Nanobody design against a DUF1818 family protein

The target was a DUF1818 family protein from Cyanobacteriota, with the sequence: MIQREGEGWRLAWDGSRQPFSVLMAGEGWAAELTELEASALRDAVSDLVAQHQGLVDQLMEEESIELELERDPWWLAIEGDRSSWLLRVVLTPEAGQRAVEGSWSVAAARPFSQALQQLFGQP

The starting nanobody, numbered sequentially and not by an antibody scheme, was: QVQLVESGGGLVQAGGSLRLSCAASGSEDSDPMTGWYRQAPGKQRELVAAILGQPIRAYADSVKGRFTLSRDNAKNTVYLQMNSLKPEDTAVYYCNVGESGNYWGQGTQVTVSS

The predicted pose of the binder on its target:
């Protein structure tokens, strides 16, 4: 079992809880995910954050951009400047399954993304 | 060598639309970034919109919701659809292709009048 939290975010994993073993939370909301959904989110967030870091040298201090990625079952976006950004995610699973929408403030997005990278360990 | 041909610029009234095109030739299939930058008089060049690796799309906050990138792979052409144009969008628009921005077009002028 893993639990991590900070201002405006929480992330937990409990393998004894199936099929929804992962909890993620932002300000005023929480959602449960399967391990497959959470792994897909981790990978997509990792790629989006890496692409944002690749753009940092091309942004002036006051420039703000939105980066978006659609990778089933997730849509996600980072919006902000070179150092501060929010994170938004939308889970659109197959018909008959629940949808999830979540967001993390500027203060929470980077710490949450870092915690998410460590959720299952790296292969 | 990559050759870039930009087109679609011009004069338009505020609220109008333009579509910019950037056709690449001699280009290779795995270009990691294709995008548009703009430079207004007295300002530095700024990113407008780009297609990045992992089909990630980036938009400047000032154009989000108004400008849309698209790509026609058959023609190796990237389009920038510009809607709801404002005088602040007046600039020379440059197409950029390749890693670290190695290839640039000549620029196309977009002028938005009040």

All structures and binding effects described here, however plausible, were computed and not measured.

The first mutant, S100E in the binder's CDR3, was predicted to bind about as well as the starting design. Neither Ser100 nor Glu100 made lasting contact with the target, so the added charge probably had nothing to act on. The starting design remained the reference, the best design so far.

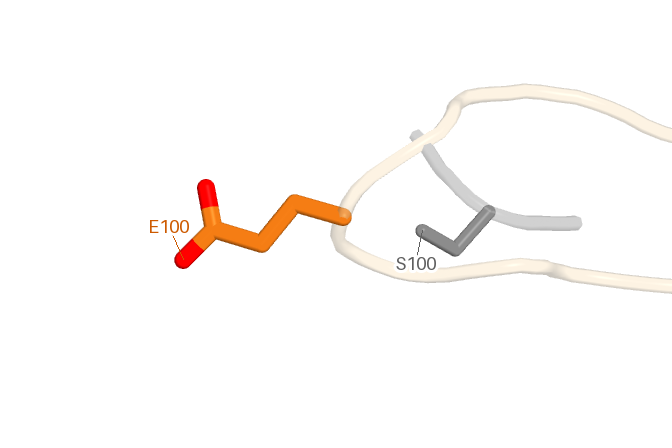
S100E, with no target residue near enough to draw; close-ups show old side chains in gray, new ones in orange and target residues in blue. Dashes in these pictures mark polar contacts in a single prediction; the text goes by what most predictions agree on, which may be fewer bonds.

The CDR2 pair P55M and R57A was predicted to bind far worse. Binder Pro55 had only grazed target Glu68 and Leu69, while Arg57 had shared a backbone hydrogen bond with Glu68. The mutant could not be placed reliably on the target, so neither mutation could be singled out, and both were dropped.

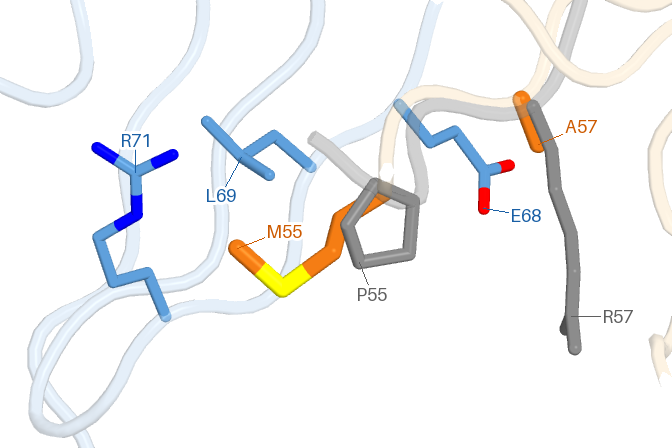
P55M and R57A beside target Glu68, Leu69 and Arg71.

For Q54F with L at position 57 (R57L), the predicted effect was positive. Binder Gln54 had rested against Asp47 on the target's helix, and Phe54 reached Gln51 as well. Leu57 kept the backbone bond to Glu68 on the target's strand, showing that this bond did not need arginine. Broader coverage of the helix by the aromatic ring was a plausible cause, although the mutations were not tested separately. This mutant became the reference.

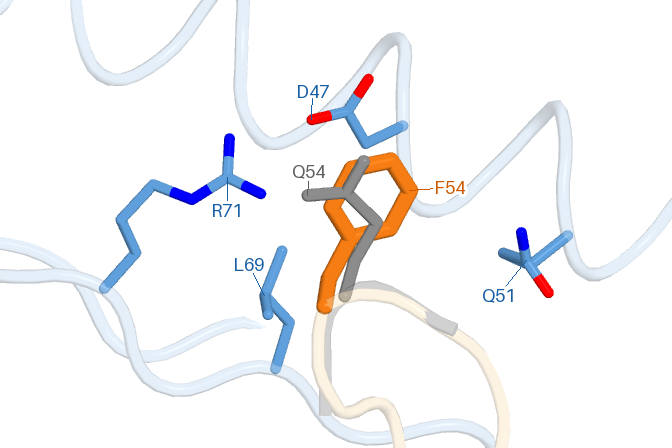
Q54F with target Asp47, Gln51, Leu69 and Arg71.

Combining L52F, P55Q, I56V and L57I was computed to be highly unfavorable. In the reference, binder Leu52 lay against target Gln51, Leu55 and Leu67, and binder Ile56 against Leu48, Gln51, Leu67 and Leu69. Enlarging one side chain and shortening the other may have spoiled their fit to this largely hydrophobic patch, but there was no dependable model of the complex to confirm it.

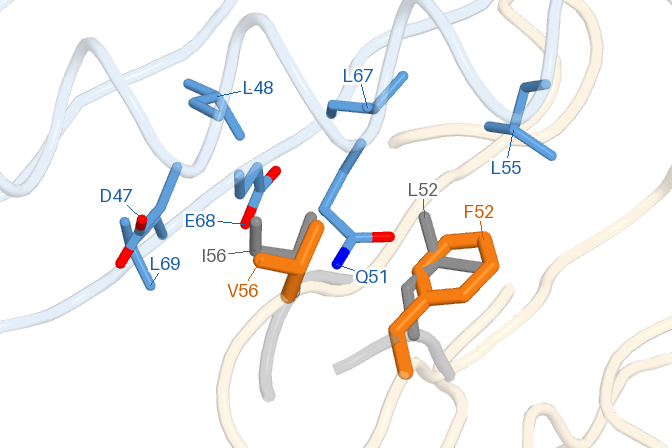
L52F and I56V among target Leu48, Gln51, Leu55, Leu67 and Leu69.

The mutant carrying L52P and I56M was predicted to bind worse. Binder Pro52 still touched target Leu67 but no longer reached Gln51 or Leu55, whereas Met56 kept the isoleucine's partners and added Asp47. Elsewhere, binder Pro55 gained target Leu69, but Phe54 lost Asp47 and Gln51, and Ala58 lost Leu67. The pattern suggested a loop that had shifted partly off the helix, and the reference was kept.

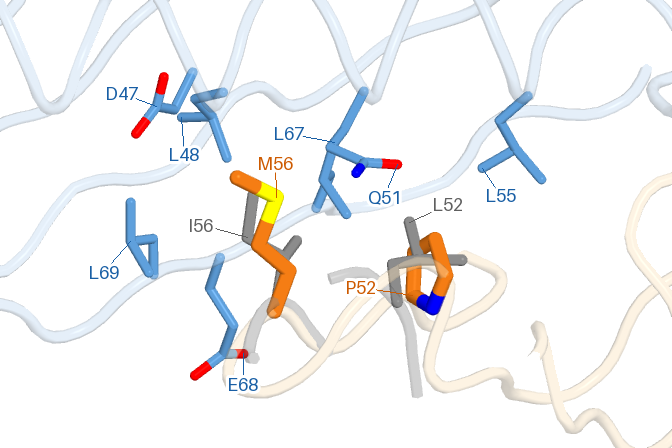
L52P and I56M with target Asp47, Leu48, Gln51, Leu55, Leu67 and Leu69.

L52F, G53Y, L57P and A58I together had a strongly negative predicted effect. No convincing bound arrangement emerged. Proline lacks the amide hydrogen used in strand pairing, so it may have disturbed the backbone bond to target Glu68. The other mutations added bulk where binder Leu52, Gly53 and Ala58 had been close to target Gln51 or Leu67, making crowding another possibility.

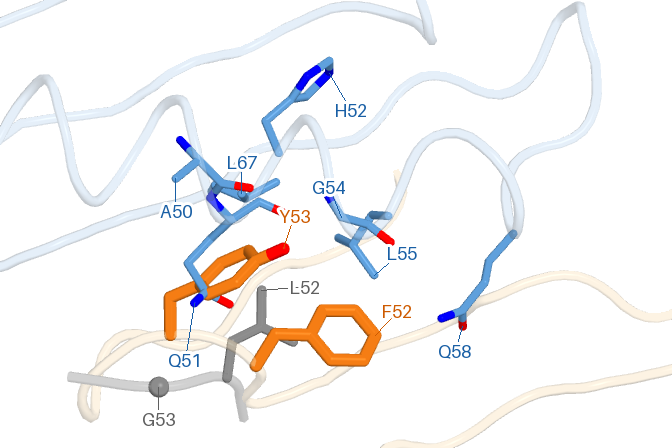
L52F and G53Y, overlaid on the reference pose, near target Gln51, Leu55, Gln58 and Leu67.

G53K alone was predicted to be helpful. Binder Gly53 had hardly met target Gln51, whereas Lys53 leaned against it and formed a hydrogen bond to it involving the backbone. No salt bridge appeared, so the gain plausibly came from closer engagement of the helix, helped by lysine's long aliphatic stem. Lys53 joined the reference.

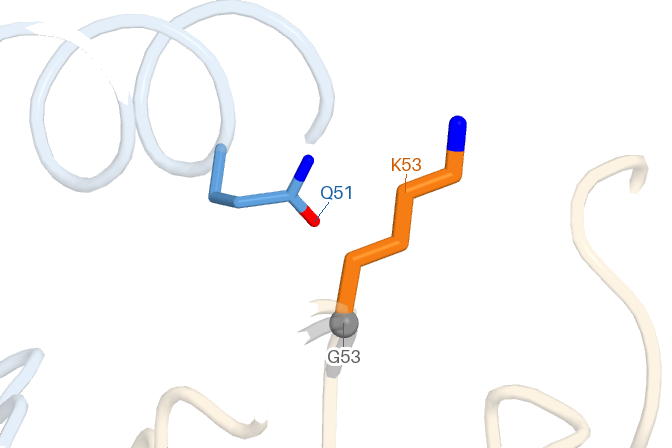
G53K next to target Gln51.

A mutant with L52K, P55H, I56Y and Y59P was predicted to bind far worse, and its position on the target was uncertain. It put a charge and a large polar ring where binder Leu52 and Ile56 had met the target's leucines. It also put proline where Tyr59 had paired its backbone with target Glu66. Any of these could have been responsible.

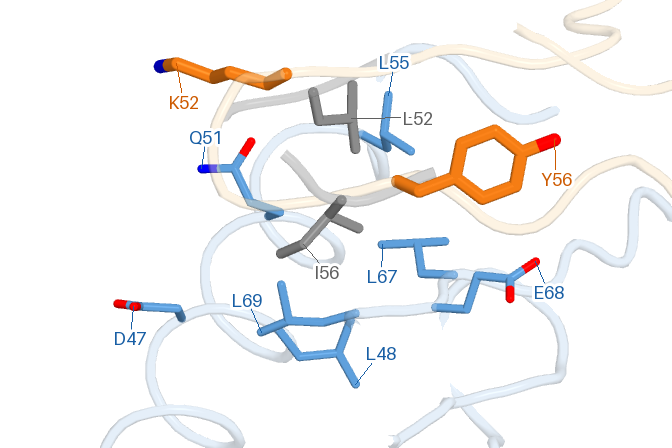
L52K and I56Y, overlaid on the reference pose, with target Leu48, Gln51, Leu55, Leu67 and Leu69.

The set L52F, F54W, P55V and A58P was computed to be very unfavorable. Larger rings replaced binder Leu52 and Phe54, which had both lain on the target's helix, and proline replaced the Ala58 that had touched target Leu67. Steric strain or a distorted binder strand seemed possible, but without a trustworthy structure the cause stayed open.

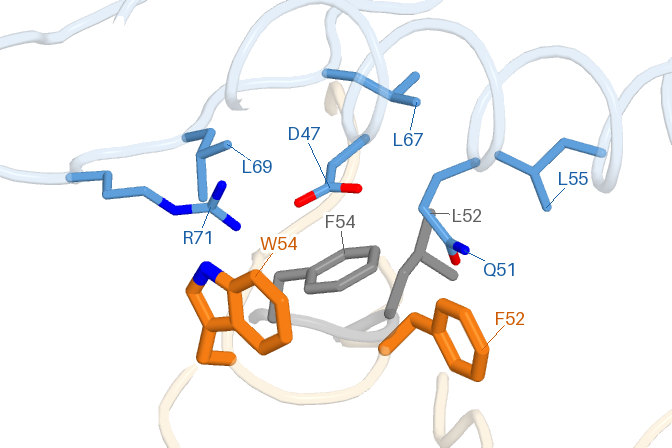
L52F and F54W, overlaid on the reference pose, near target Asp47, Gln51, Leu55 and Leu67.

The single mutation L57Y was predicted to be harmful. The backbone bond to target Glu68 survived, but binder Phe54 lost target Asp47 and Gln51, and Ile56 lost Leu67. Contacts gained between binder Leu47 and target Glu63, Pro55 and Leu69, and Ile56 and Asp47 did not compensate. The tyrosine appeared to change how its neighbors sat, and Leu57 was retained.

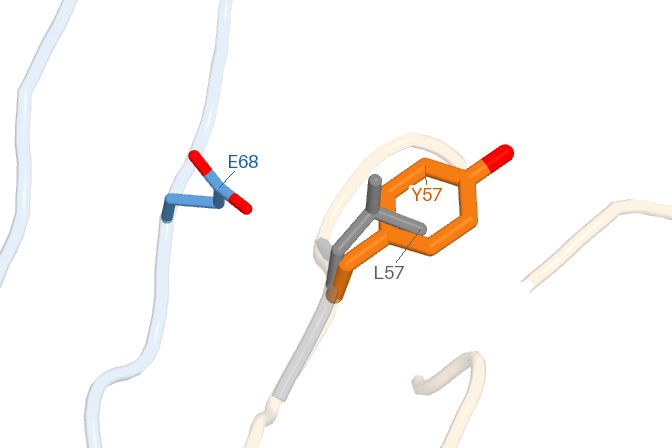
L57Y beside target Glu68.

With E28T, P55G, Y59K and G98R, the binder was predicted to bind better. In CDR3, where Gly98 had made no stable contact, Arg98 hydrogen-bonded to target Gln58. Lys59 kept the backbone bond to target Glu66 and brought positive charge near an acidic strand, though without a salt bridge. Gly55, like the proline, only brushed target Glu68 and Leu69, and position 28 stayed out of the interface. Binder Leu47 also gained a backbone hydrogen bond to target Glu63, and Ile56 reached Asp47. The Arg98 bond and a better charge match were reasonable explanations, but neither was isolated. All four mutations entered the reference.

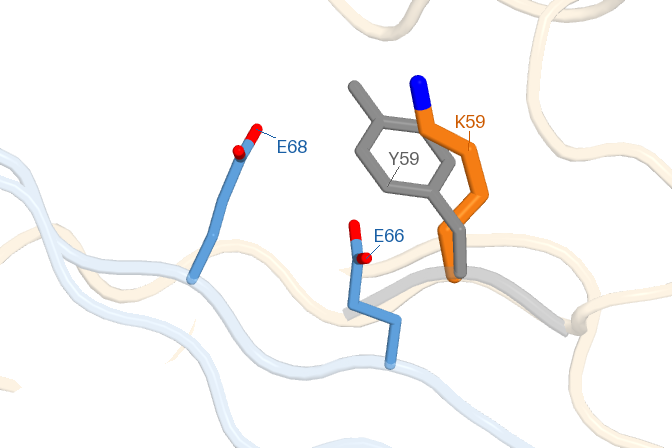
Y59K with target Glu66 and Glu68.

The predicted effect of L52Q, F54H, I56H and R98Y was strongly negative. More polar side chains replaced the binder's hydrophobic Leu52, Phe54 and Ile56, and the arginine that had bonded to target Gln58 was removed. The modelling did not settle on a complex, perhaps because glutamine and histidine were poor partners for the target's leucines.

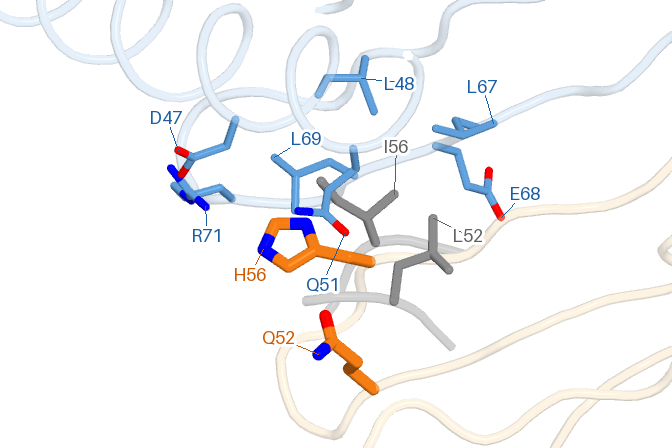
L52Q and I56H, overlaid on the reference pose, with target Leu48, Gln51, Leu67 and Leu69.

T34L, in CDR1, was predicted to be harmless but brought no clear gain. Neither threonine nor leucine at this binder position engaged the target consistently, and the mutation was not carried forward.

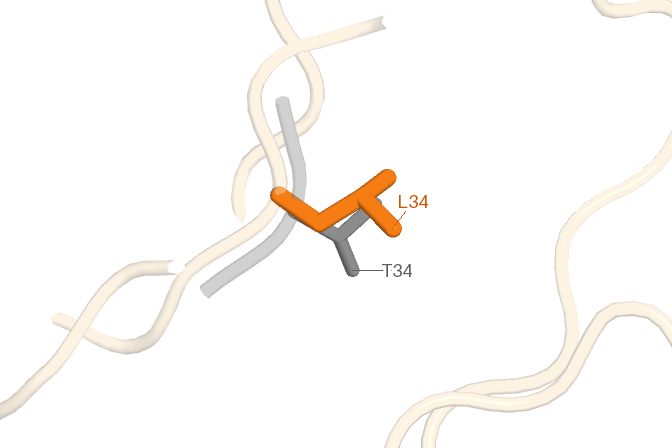
T34L, with no target residue close enough to show.

T34L combined with K53E, G55N and K59Y was computed to be unfavorable. Binder Glu53 kept the backbone bond to target Gln51 and added another hydrogen bond, but lost the lysine's packing. Asn55 only skimmed target Glu68, Tyr59 preserved the backbone bond to Glu66, and Leu34 remained uninvolved. Since T34L alone had been neutral, suspicion fell on the others. Removing two lysines and adding a glutamate probably suited the acidic surface poorly. The reference stood.

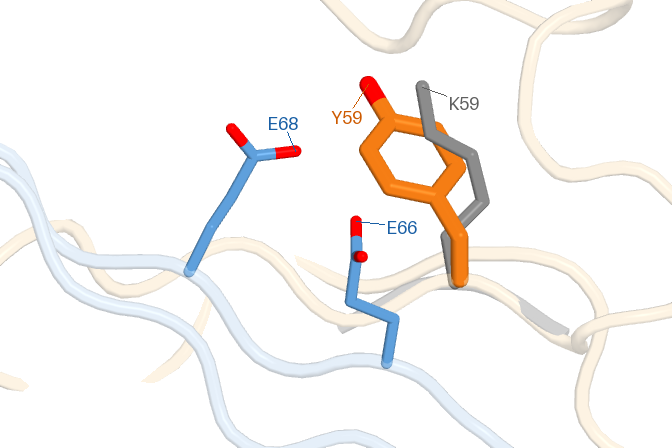
K59Y with target Glu66 and Glu68.

A58K by itself was predicted to bind far worse. Binder Ala58 had sat against target Leu67, between the residues whose backbones paired with Glu68 and Glu66. The mutant gave no reliable binding geometry, suggesting that this spot could not accommodate a long, charged side chain despite the acidic residues nearby.

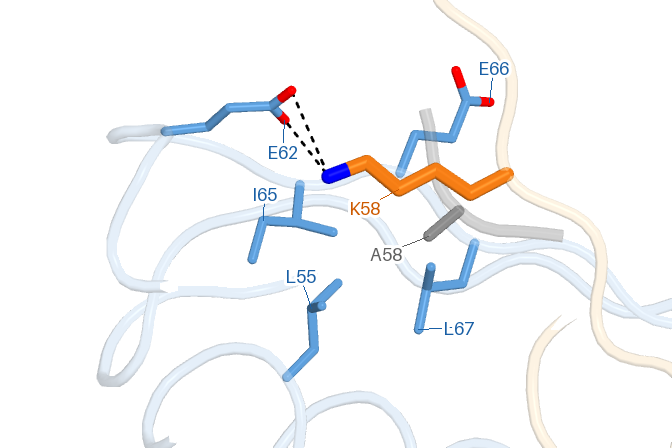
A58K among target Leu55, Glu62, Ile65, Glu66 and Leu67.

F54N, I56K, L57K and R98Y were together predicted to be very harmful. Binder Lys56 formed a salt bridge with target Asp47, but lost Leu67 and approached the like-charged Arg71. Asn54 traded the phenylalanine's helix contacts for a backbone hydrogen bond to target Arg71, while Lys57 kept the pairing with Glu68. Target Gln58 lost its bonds to binder positions 37 and 98, binder Leu52 left target Leu55, and Lys53 lost its bond to Gln51. The new polar contacts apparently could not make up for the looser hold on the helix.

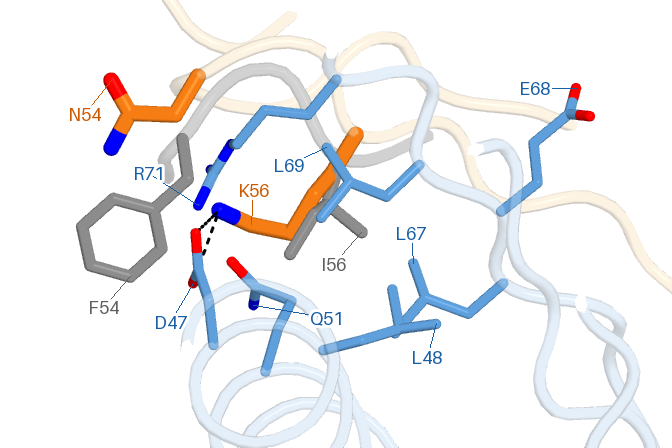
F54N and I56K with target Asp47, Leu48, Gln51, Leu67, Leu69 and Arg71.

The best design overall carried E28T, G53K, Q54F, P55G, R57L, Y59K and G98R, and was predicted to bind far better than the start, with a confidently modelled interface. Its sequence was: QVQLVESGGGLVQAGGSLRLSCAASGSTDSDPMTGWYRQAPGKQRELVAAILKFGILAKADSVKGRFTLSRDNAKNTVYLQMNSLKPEDTAVYYCNVRESGNYWGQGTQVTVSS

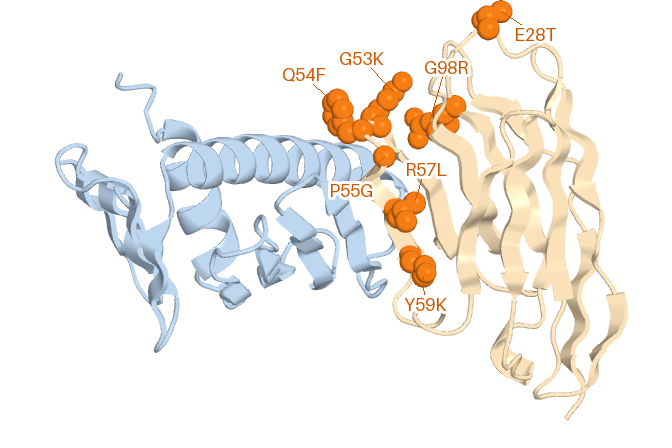
The final complex, with the target in pale blue, the binder in pale orange and side chains that differ from the start as orange spheres.

The predictions favored a CDR2 that covered the target's helix while pairing with its strand. Binder Leu52 and Ile56 supplied aliphatic side chains for the patch formed by target Leu48, Leu55, Leu67 and Leu69, with a small Ala58 against Leu67. Binder Lys53 and the aromatic Phe54 covered target Gln51, and Phe54 also reached Asp47. The backbones of binder positions 57 and 59 paired with target Glu68 and Glu66, with leucine preferred to tyrosine at 57. Around this core, binder Tyr37 and Arg98 hydrogen-bonded to target Gln58. In the unvaried framework, Gln44 touched target Met60, Leu47 and Asp61 bonded to target Glu63 and Ser64 respectively, and Lys64 formed salt bridges with target Glu66 and Glu79.

Positive charge featured in the favored design at binder positions 53, 59 and 98, but the predictions argued against lysine at 58. They also discouraged aromatic, polar or charged replacements for Leu52 and Ile56, and proline at positions 57 to 59, although these were only tested alongside other mutations. Single mutations away from the interface, at 34 and 100, offered no predicted benefit.